# Mutating a minibinder against a DUF4258 domain-containing protein

The target is a DUF4258 domain-containing protein from Oribacterium.

Target sequence: MDLTDIIGFSDSDRILISQHAKNRMFERSINLEDILSCLAECDIIAKYEDDKPFPSCLVLGKDKHGKAIHIVISKNEGYIYLITAYYPNDEIWKEGYRERR

Starting binder: GESEEERKARLMREATDAALAFVREMKRAGKVKNPSELDDLVDQFLLDDFAKNGGNIMEYVLALSEDEPGYRKKLEEAYESA

All structures and outcomes here are computed predictions, not assay measurements.

## Isoleucine 57 to phenylalanine

Binder Ile57, in helix 3, rests against target Tyr48, Asp51 and Ile83, and its backbone hydrogen bonds to Asp51. The model suggests that phenylalanine leaves affinity where it was. The ring keeps the backbone bond and lies against target Val72, Ile83 and Thr84, while nearby contacts reshuffle. Gains and losses probably cancel, and the starting binder remains the working design.

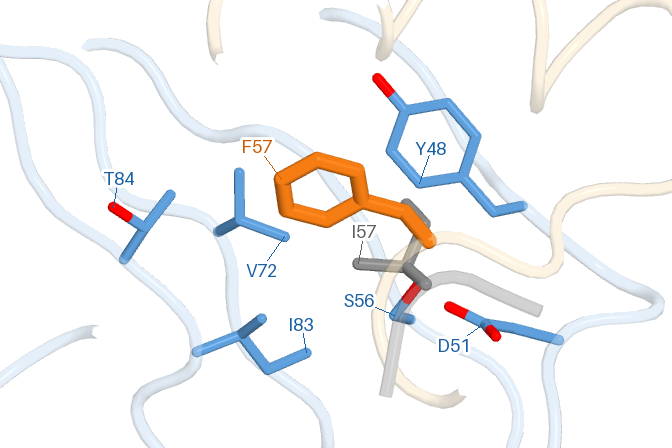
Isoleucine 57 to phenylalanine, with the old side chain gray, the new one orange, and target residues including Tyr48, Asp51 and Ile83 blue. Each close-up shows one of several predicted models, with close polar atoms joined by dashes; the text goes by what most predictions agree on, which may be fewer bonds.

## Glutamate 68 to tryptophan

Binder Glu68, in helix 4, forms a salt bridge with target Arg24. The predicted consequence of tryptophan is preserved binding. The indole lies against Arg24, perhaps making up for the lost charge pair, although binder Asp43 also loses its bridge to that arginine. Glu68 stays.

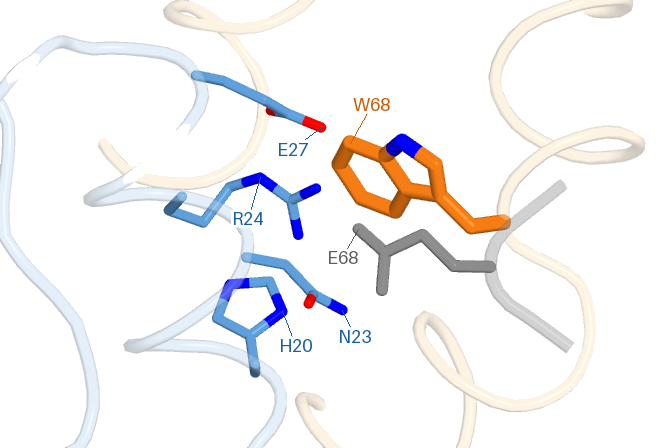
Glutamate 68 to tryptophan, with target His20, Asn23, Arg24 and Glu27.

## Glutamine 44 to glutamate

From helix 2, binder Gln44 nestles against target Tyr86, Pro88 and Ile92, hydrogen bonding to Trp93 and the backbone of Tyr87 and Asn89. Here is the computed call for glutamate: binding is down. The model cannot place this mutant with confidence. Glutamate lacks the amide's hydrogen bond donor and would bring a charge into a snug site, which likely disrupts that network. Gln44 stays.

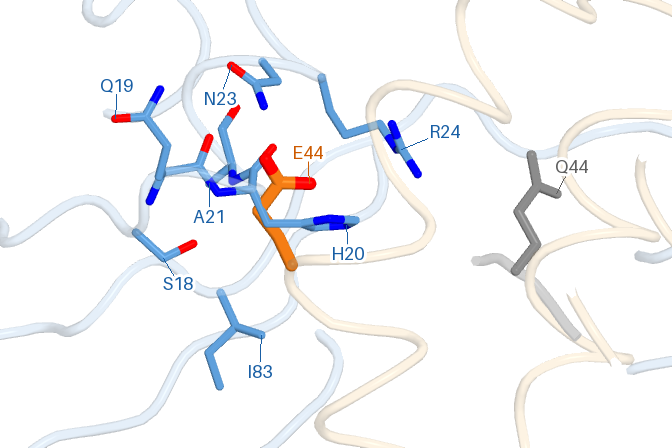
Glutamine 44 to glutamate, overlaid on the working design's pose, with target residues including His20, Arg24 and Ile83.

## Leucine 64 to tryptophan

Binder Leu64, in helix 3, only grazes target His20. With tryptophan, the binder is expected to bind less avidly than the working design. No reliable pose emerges, so contacts cannot explain the drop, though the bulky ring may crowd the interface or the binder's own helices. Leu64 stays.

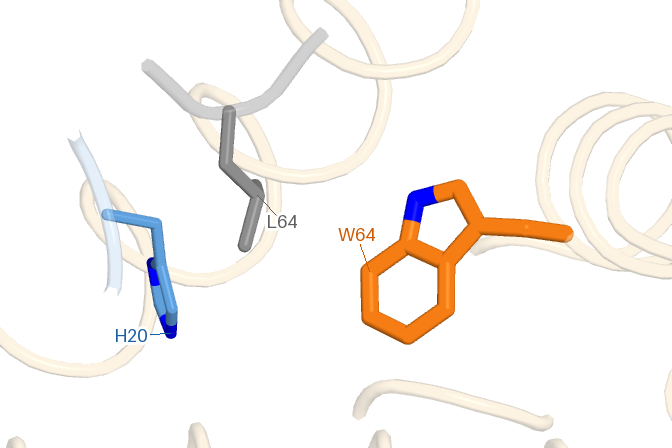
Leucine 64 to tryptophan, overlaid on the working design's pose, beside target His20.

## Glycine 55 to tyrosine

Binder Gly55, in the loop before helix 3, just brushes target Asp51. The tyrosine mutant is predicted to bind on par with the working design. Its ring finds no consistent partner on the target, so the bulk seems to be tolerated but unused. The mutation is not kept.

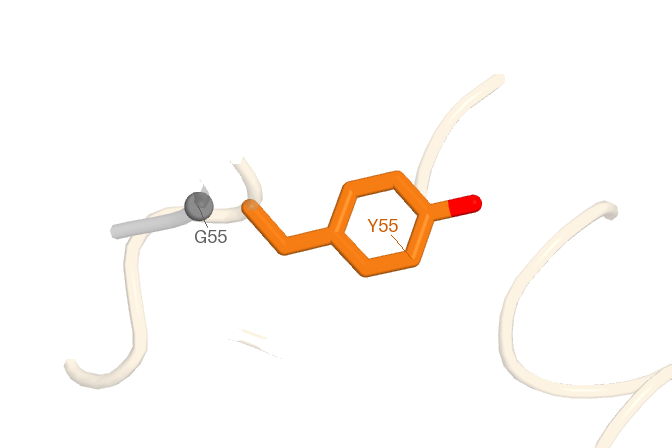
Glycine 55 to tyrosine, with no target residue near enough to draw.

## Methionine 58 to glutamine

Binder Met58, in helix 3, leans on target Pro53 and Ile83. The model suggests that glutamine raises affinity. Gln58 still touches Ile83 and now hydrogen bonds to target Asp51, through both side chain and backbone, and to the backbone of Lys52 and Phe54. Binder Ile57 stops packing against Asp51. An amide of similar length to methionine probably satisfies polar groups in this target loop that methionine could not. This mutant becomes the working design.

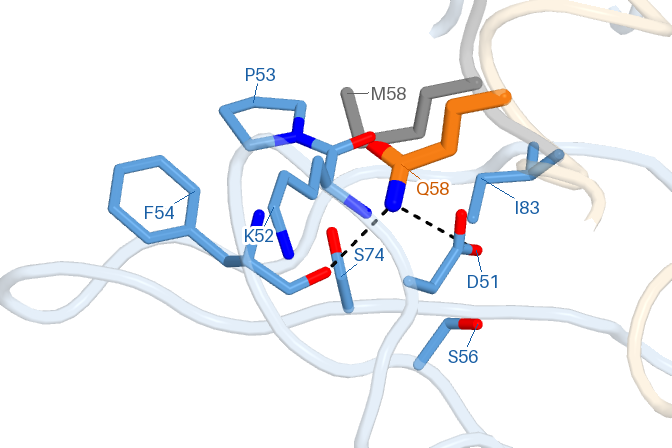
Methionine 58 to glutamine, with target residues including Asp51, Lys52, Pro53, Phe54 and Ile83.

## Glutamate 68 to methionine

Binder Glu68 still pairs with target Arg24. The modelled consequence of methionine is unchanged binding. Met68 only skims target His20 and Arg24, so the salt bridge looks dispensable, at least when a long side chain replaces it. The working design keeps Glu68.

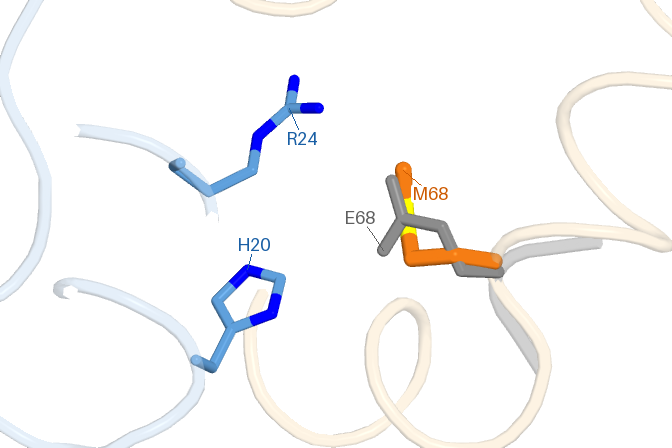
Glutamate 68 to methionine, with target His20 and Arg24.

## Aspartate 43 to asparagine

In the working design, binder Asp43 in helix 2 forms a salt bridge with target Arg28. The computed call for asparagine is that binding is flat. Asn43 makes only glancing contact with Arg24 and Arg28, while binder Met26 and Phe45 gain packing against target Glu91 and Arg100, respectively. Either the bridge is worth little or these gains offset it. The mutation is dropped.

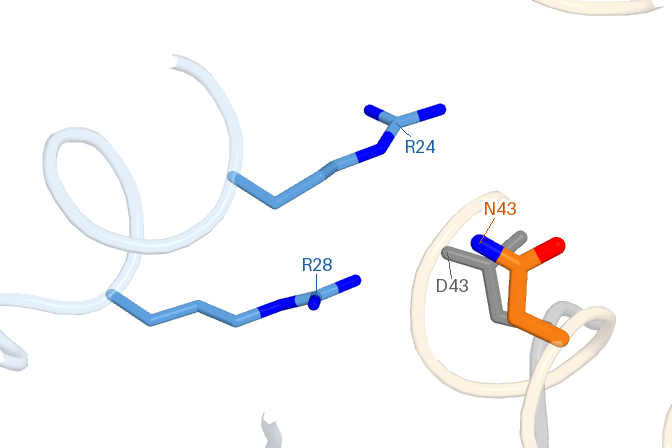
Aspartate 43 to asparagine, with target Arg24 and Arg28.

## Asparagine 56 to tryptophan

Binder loop residue Asn56 sits against target Lys52 and hydrogen bonds to its backbone. With tryptophan, the binder is expected to bind as avidly as the working design. Trp56 still lies against Lys52 and bonds to the backbone of target Asp50 instead. Despite a few new contacts elsewhere, this looks like an even trade, and it is not kept.

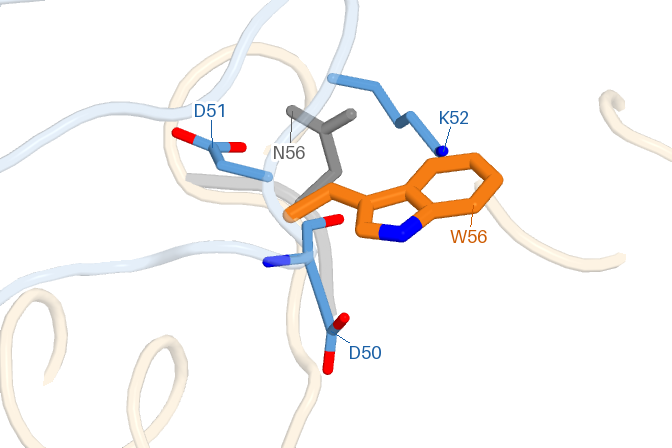
Asparagine 56 to tryptophan, with target Asp50, Asp51 and Lys52.

## Phenylalanine 22 to isoleucine

Binder Phe22 reaches from helix 1 to touch target Ile92. The isoleucine mutant is predicted to bind more weakly than the working design. Ile22 has no lasting contact with the target, probably because it is too short to reach. New contacts from binder Phe45 and Asp48 to target Arg100 do not appear to compensate. Phe22 stays.

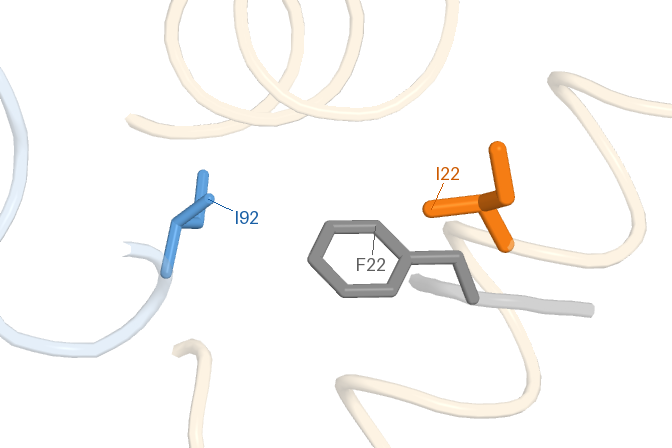
Phenylalanine 22 to isoleucine, with target Ile92.

## Serine 65 to threonine

Binder Ser65, in helix 3, hydrogen bonds to target His20. The model suggests that threonine makes little difference to affinity. Thr65 gives up that bond and rests against target Gln19, apparently swapping one modest contact for another. The working design is unchanged.

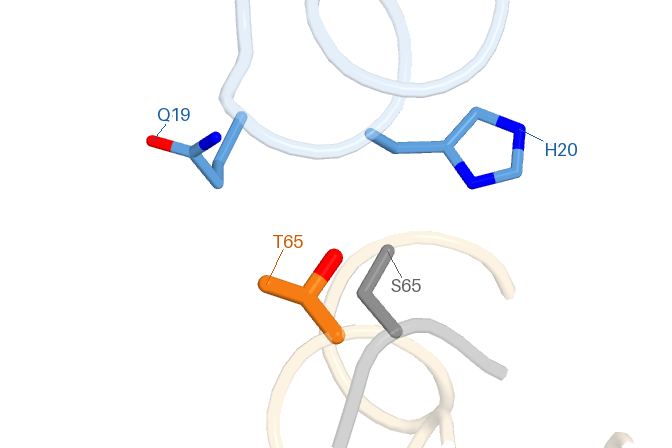
Serine 65 to threonine, with target Gln19 and His20.

## Arginine 72 to methionine

Binder Arg72, in helix 4, forms a salt bridge with target Glu27 but also sits near the positive Arg24. The predicted consequence of methionine is that binding holds steady. Met72 makes no consistent target contact, so an attraction and a repulsion disappear together and may cancel. Binder Asp39 also picks up a bridge to target Arg28 as Asp43 loses one. Arg72 stays.

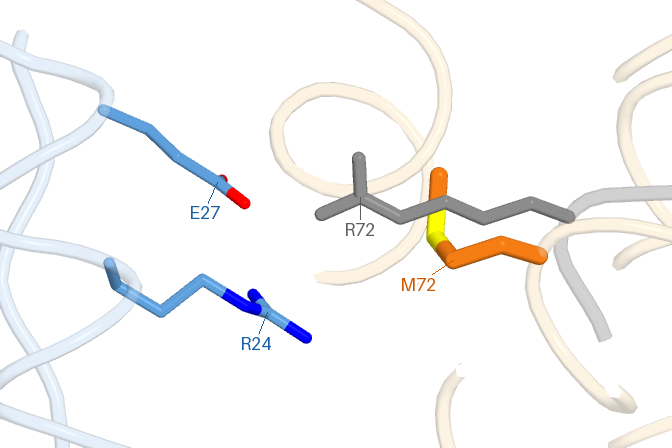
Arginine 72 to methionine, with target Arg24 and Glu27.

## Glutamate 68 to asparagine

This mutation removes the bridge between binder Glu68 and target Arg24 with a short, neutral side chain. The computed call is that binding is down. Asn68 no longer engages the target. Since tryptophan and methionine were tolerated, reach may matter more than charge, although methionine's contact is so light that this is tentative. Glu68 stays.

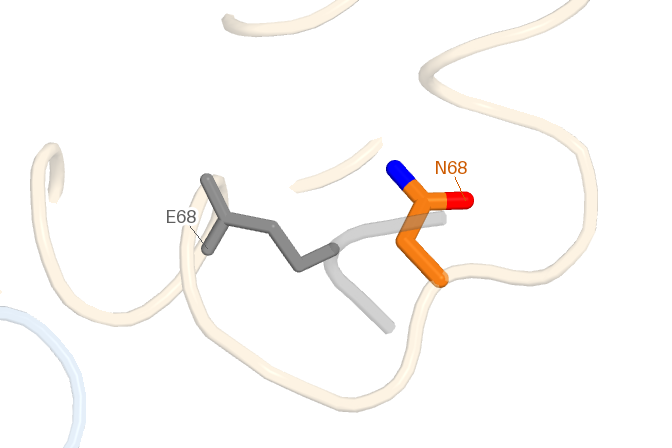
Glutamate 68 to asparagine, with the earlier binder overlaid on the mutant's pose and no target residue near enough to draw.

## Aspartate 43 to arginine

Binder Asp43 pairs with target Arg28, and arginine reverses its charge. This mutant is expected to bind less avidly than the working design. Arg43 lies against target Arg24, with its positive charge close to both Arg24 and Arg28. Neutral asparagine was tolerated, so repulsion is a likelier cause than the missing bridge. The mutation is discarded.

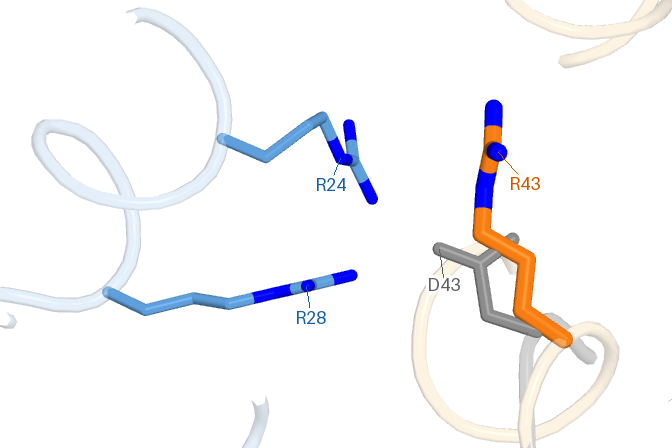
Aspartate 43 to arginine, with target Arg24 and Arg28.

## Aspartate 43 to glutamate

Here binder Asp43, the partner of target Arg28, keeps its charge and grows by one methylene. The glutamate mutant is predicted to bind more strongly than the working design. Glu43 retains the bridge, hydrogen bonds to target His20 and Thr84, and packs against Thr84. The extra length probably lets it reach partners that aspartate and asparagine miss. It joins Gln58 in the working design.

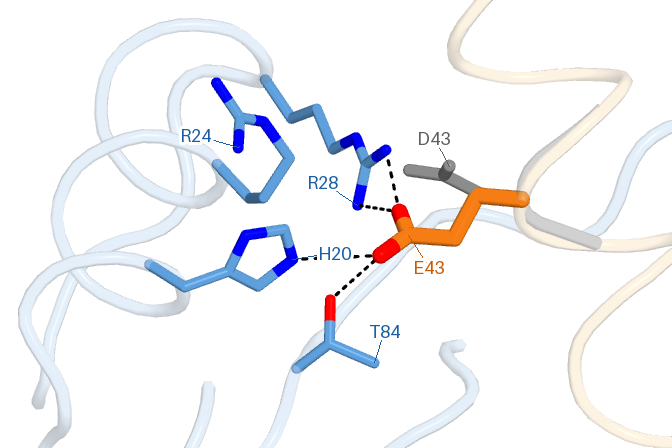
Aspartate 43 to glutamate, with target His20, Arg24, Arg28 and Thr84.

## Asparagine 56 to serine

In the current working design, binder Asn56 only brushes target Asp50, Asp51 and Lys52. The model suggests that serine lifts affinity. Ser56 hydrogen bonds to Asp51 and the backbone of Lys52. A small hydroxyl seems to fit this loop more closely than either the amide or tryptophan's ring. Ser56 is carried forward.

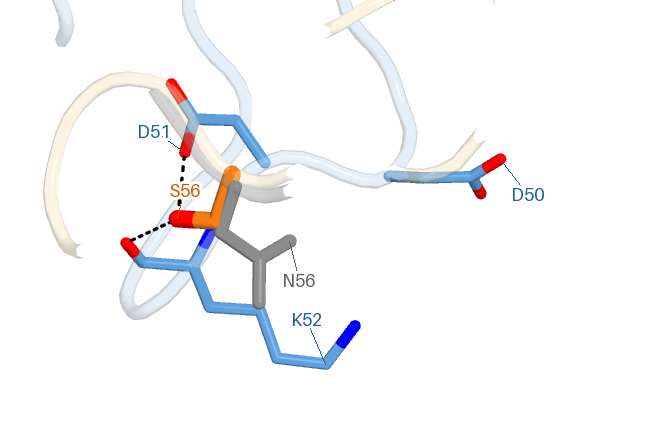
Asparagine 56 to serine, with target Asp50, Asp51 and Lys52.

## Phenylalanine 45 to leucine

Binder Phe45, in helix 2, hydrogen bonds to target Arg100 through its backbone. The predicted consequence of leucine is greatly weakened binding. That bond survives, while binder Asp48 gains a bridge to Arg100 and loses packing against target Tyr48. These shifts do not explain so large a drop, though the ring may help hold the binder in shape. Phe45 stays.

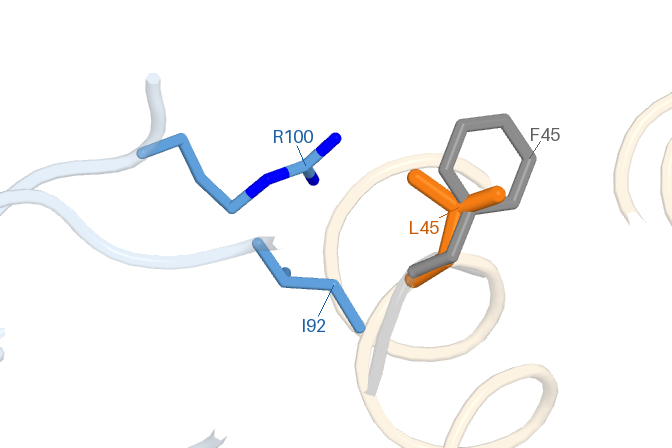
Phenylalanine 45 to leucine, with target Ile92 and Arg100.

## The final design and what the target wants

The best design combines methionine 58 to glutamine, aspartate 43 to glutamate and asparagine 56 to serine. It is predicted to bind far better than the starting binder, with a confidently modelled interface.

Final binder: GESEEERKARLMREATDAALAFVREMKRAGKVKNPSELDDLVEQFLLDDFAKNGGSIQEYVLALSEDEPGYRKKLEEAYESA

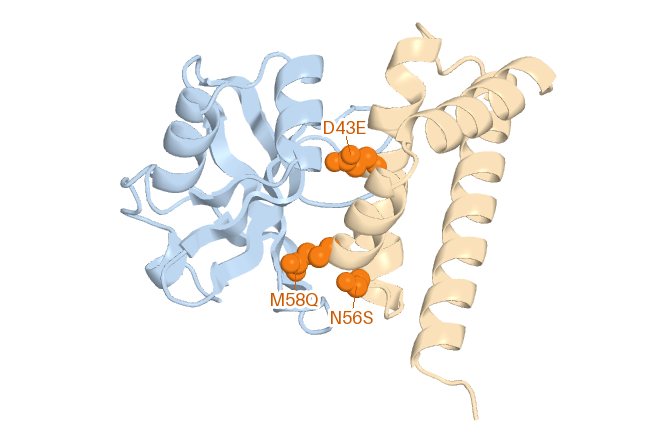
The final complex, with the target pale blue, the binder pale orange and the mutated side chains as orange spheres.

The predictions favor well-placed hydrogen bonds over added bulk. Along the target loop from Asp51 to Phe54, they favor a glutamine at binder position 58 and a small hydroxyl at 56, with isoleucine or phenylalanine at 57. Facing target His20, Arg28 and Thr84, position 43 does best with a long acidic side chain. Around target Ile92 and Trp93, the model prefers a neutral amide at 44 and phenylalanine at 22. It also strongly prefers phenylalanine to leucine at 45, near target Arg100.

Binder positions 55, 65 and 72 tolerate the substitutions tried, and 68 seems to accept long side chains, charged or not. The predictions argue against a positive charge at 43, a carboxylate at 44, tryptophan at 64, asparagine at 68, and trading either Phe22 or Phe45 for a smaller aliphatic residue.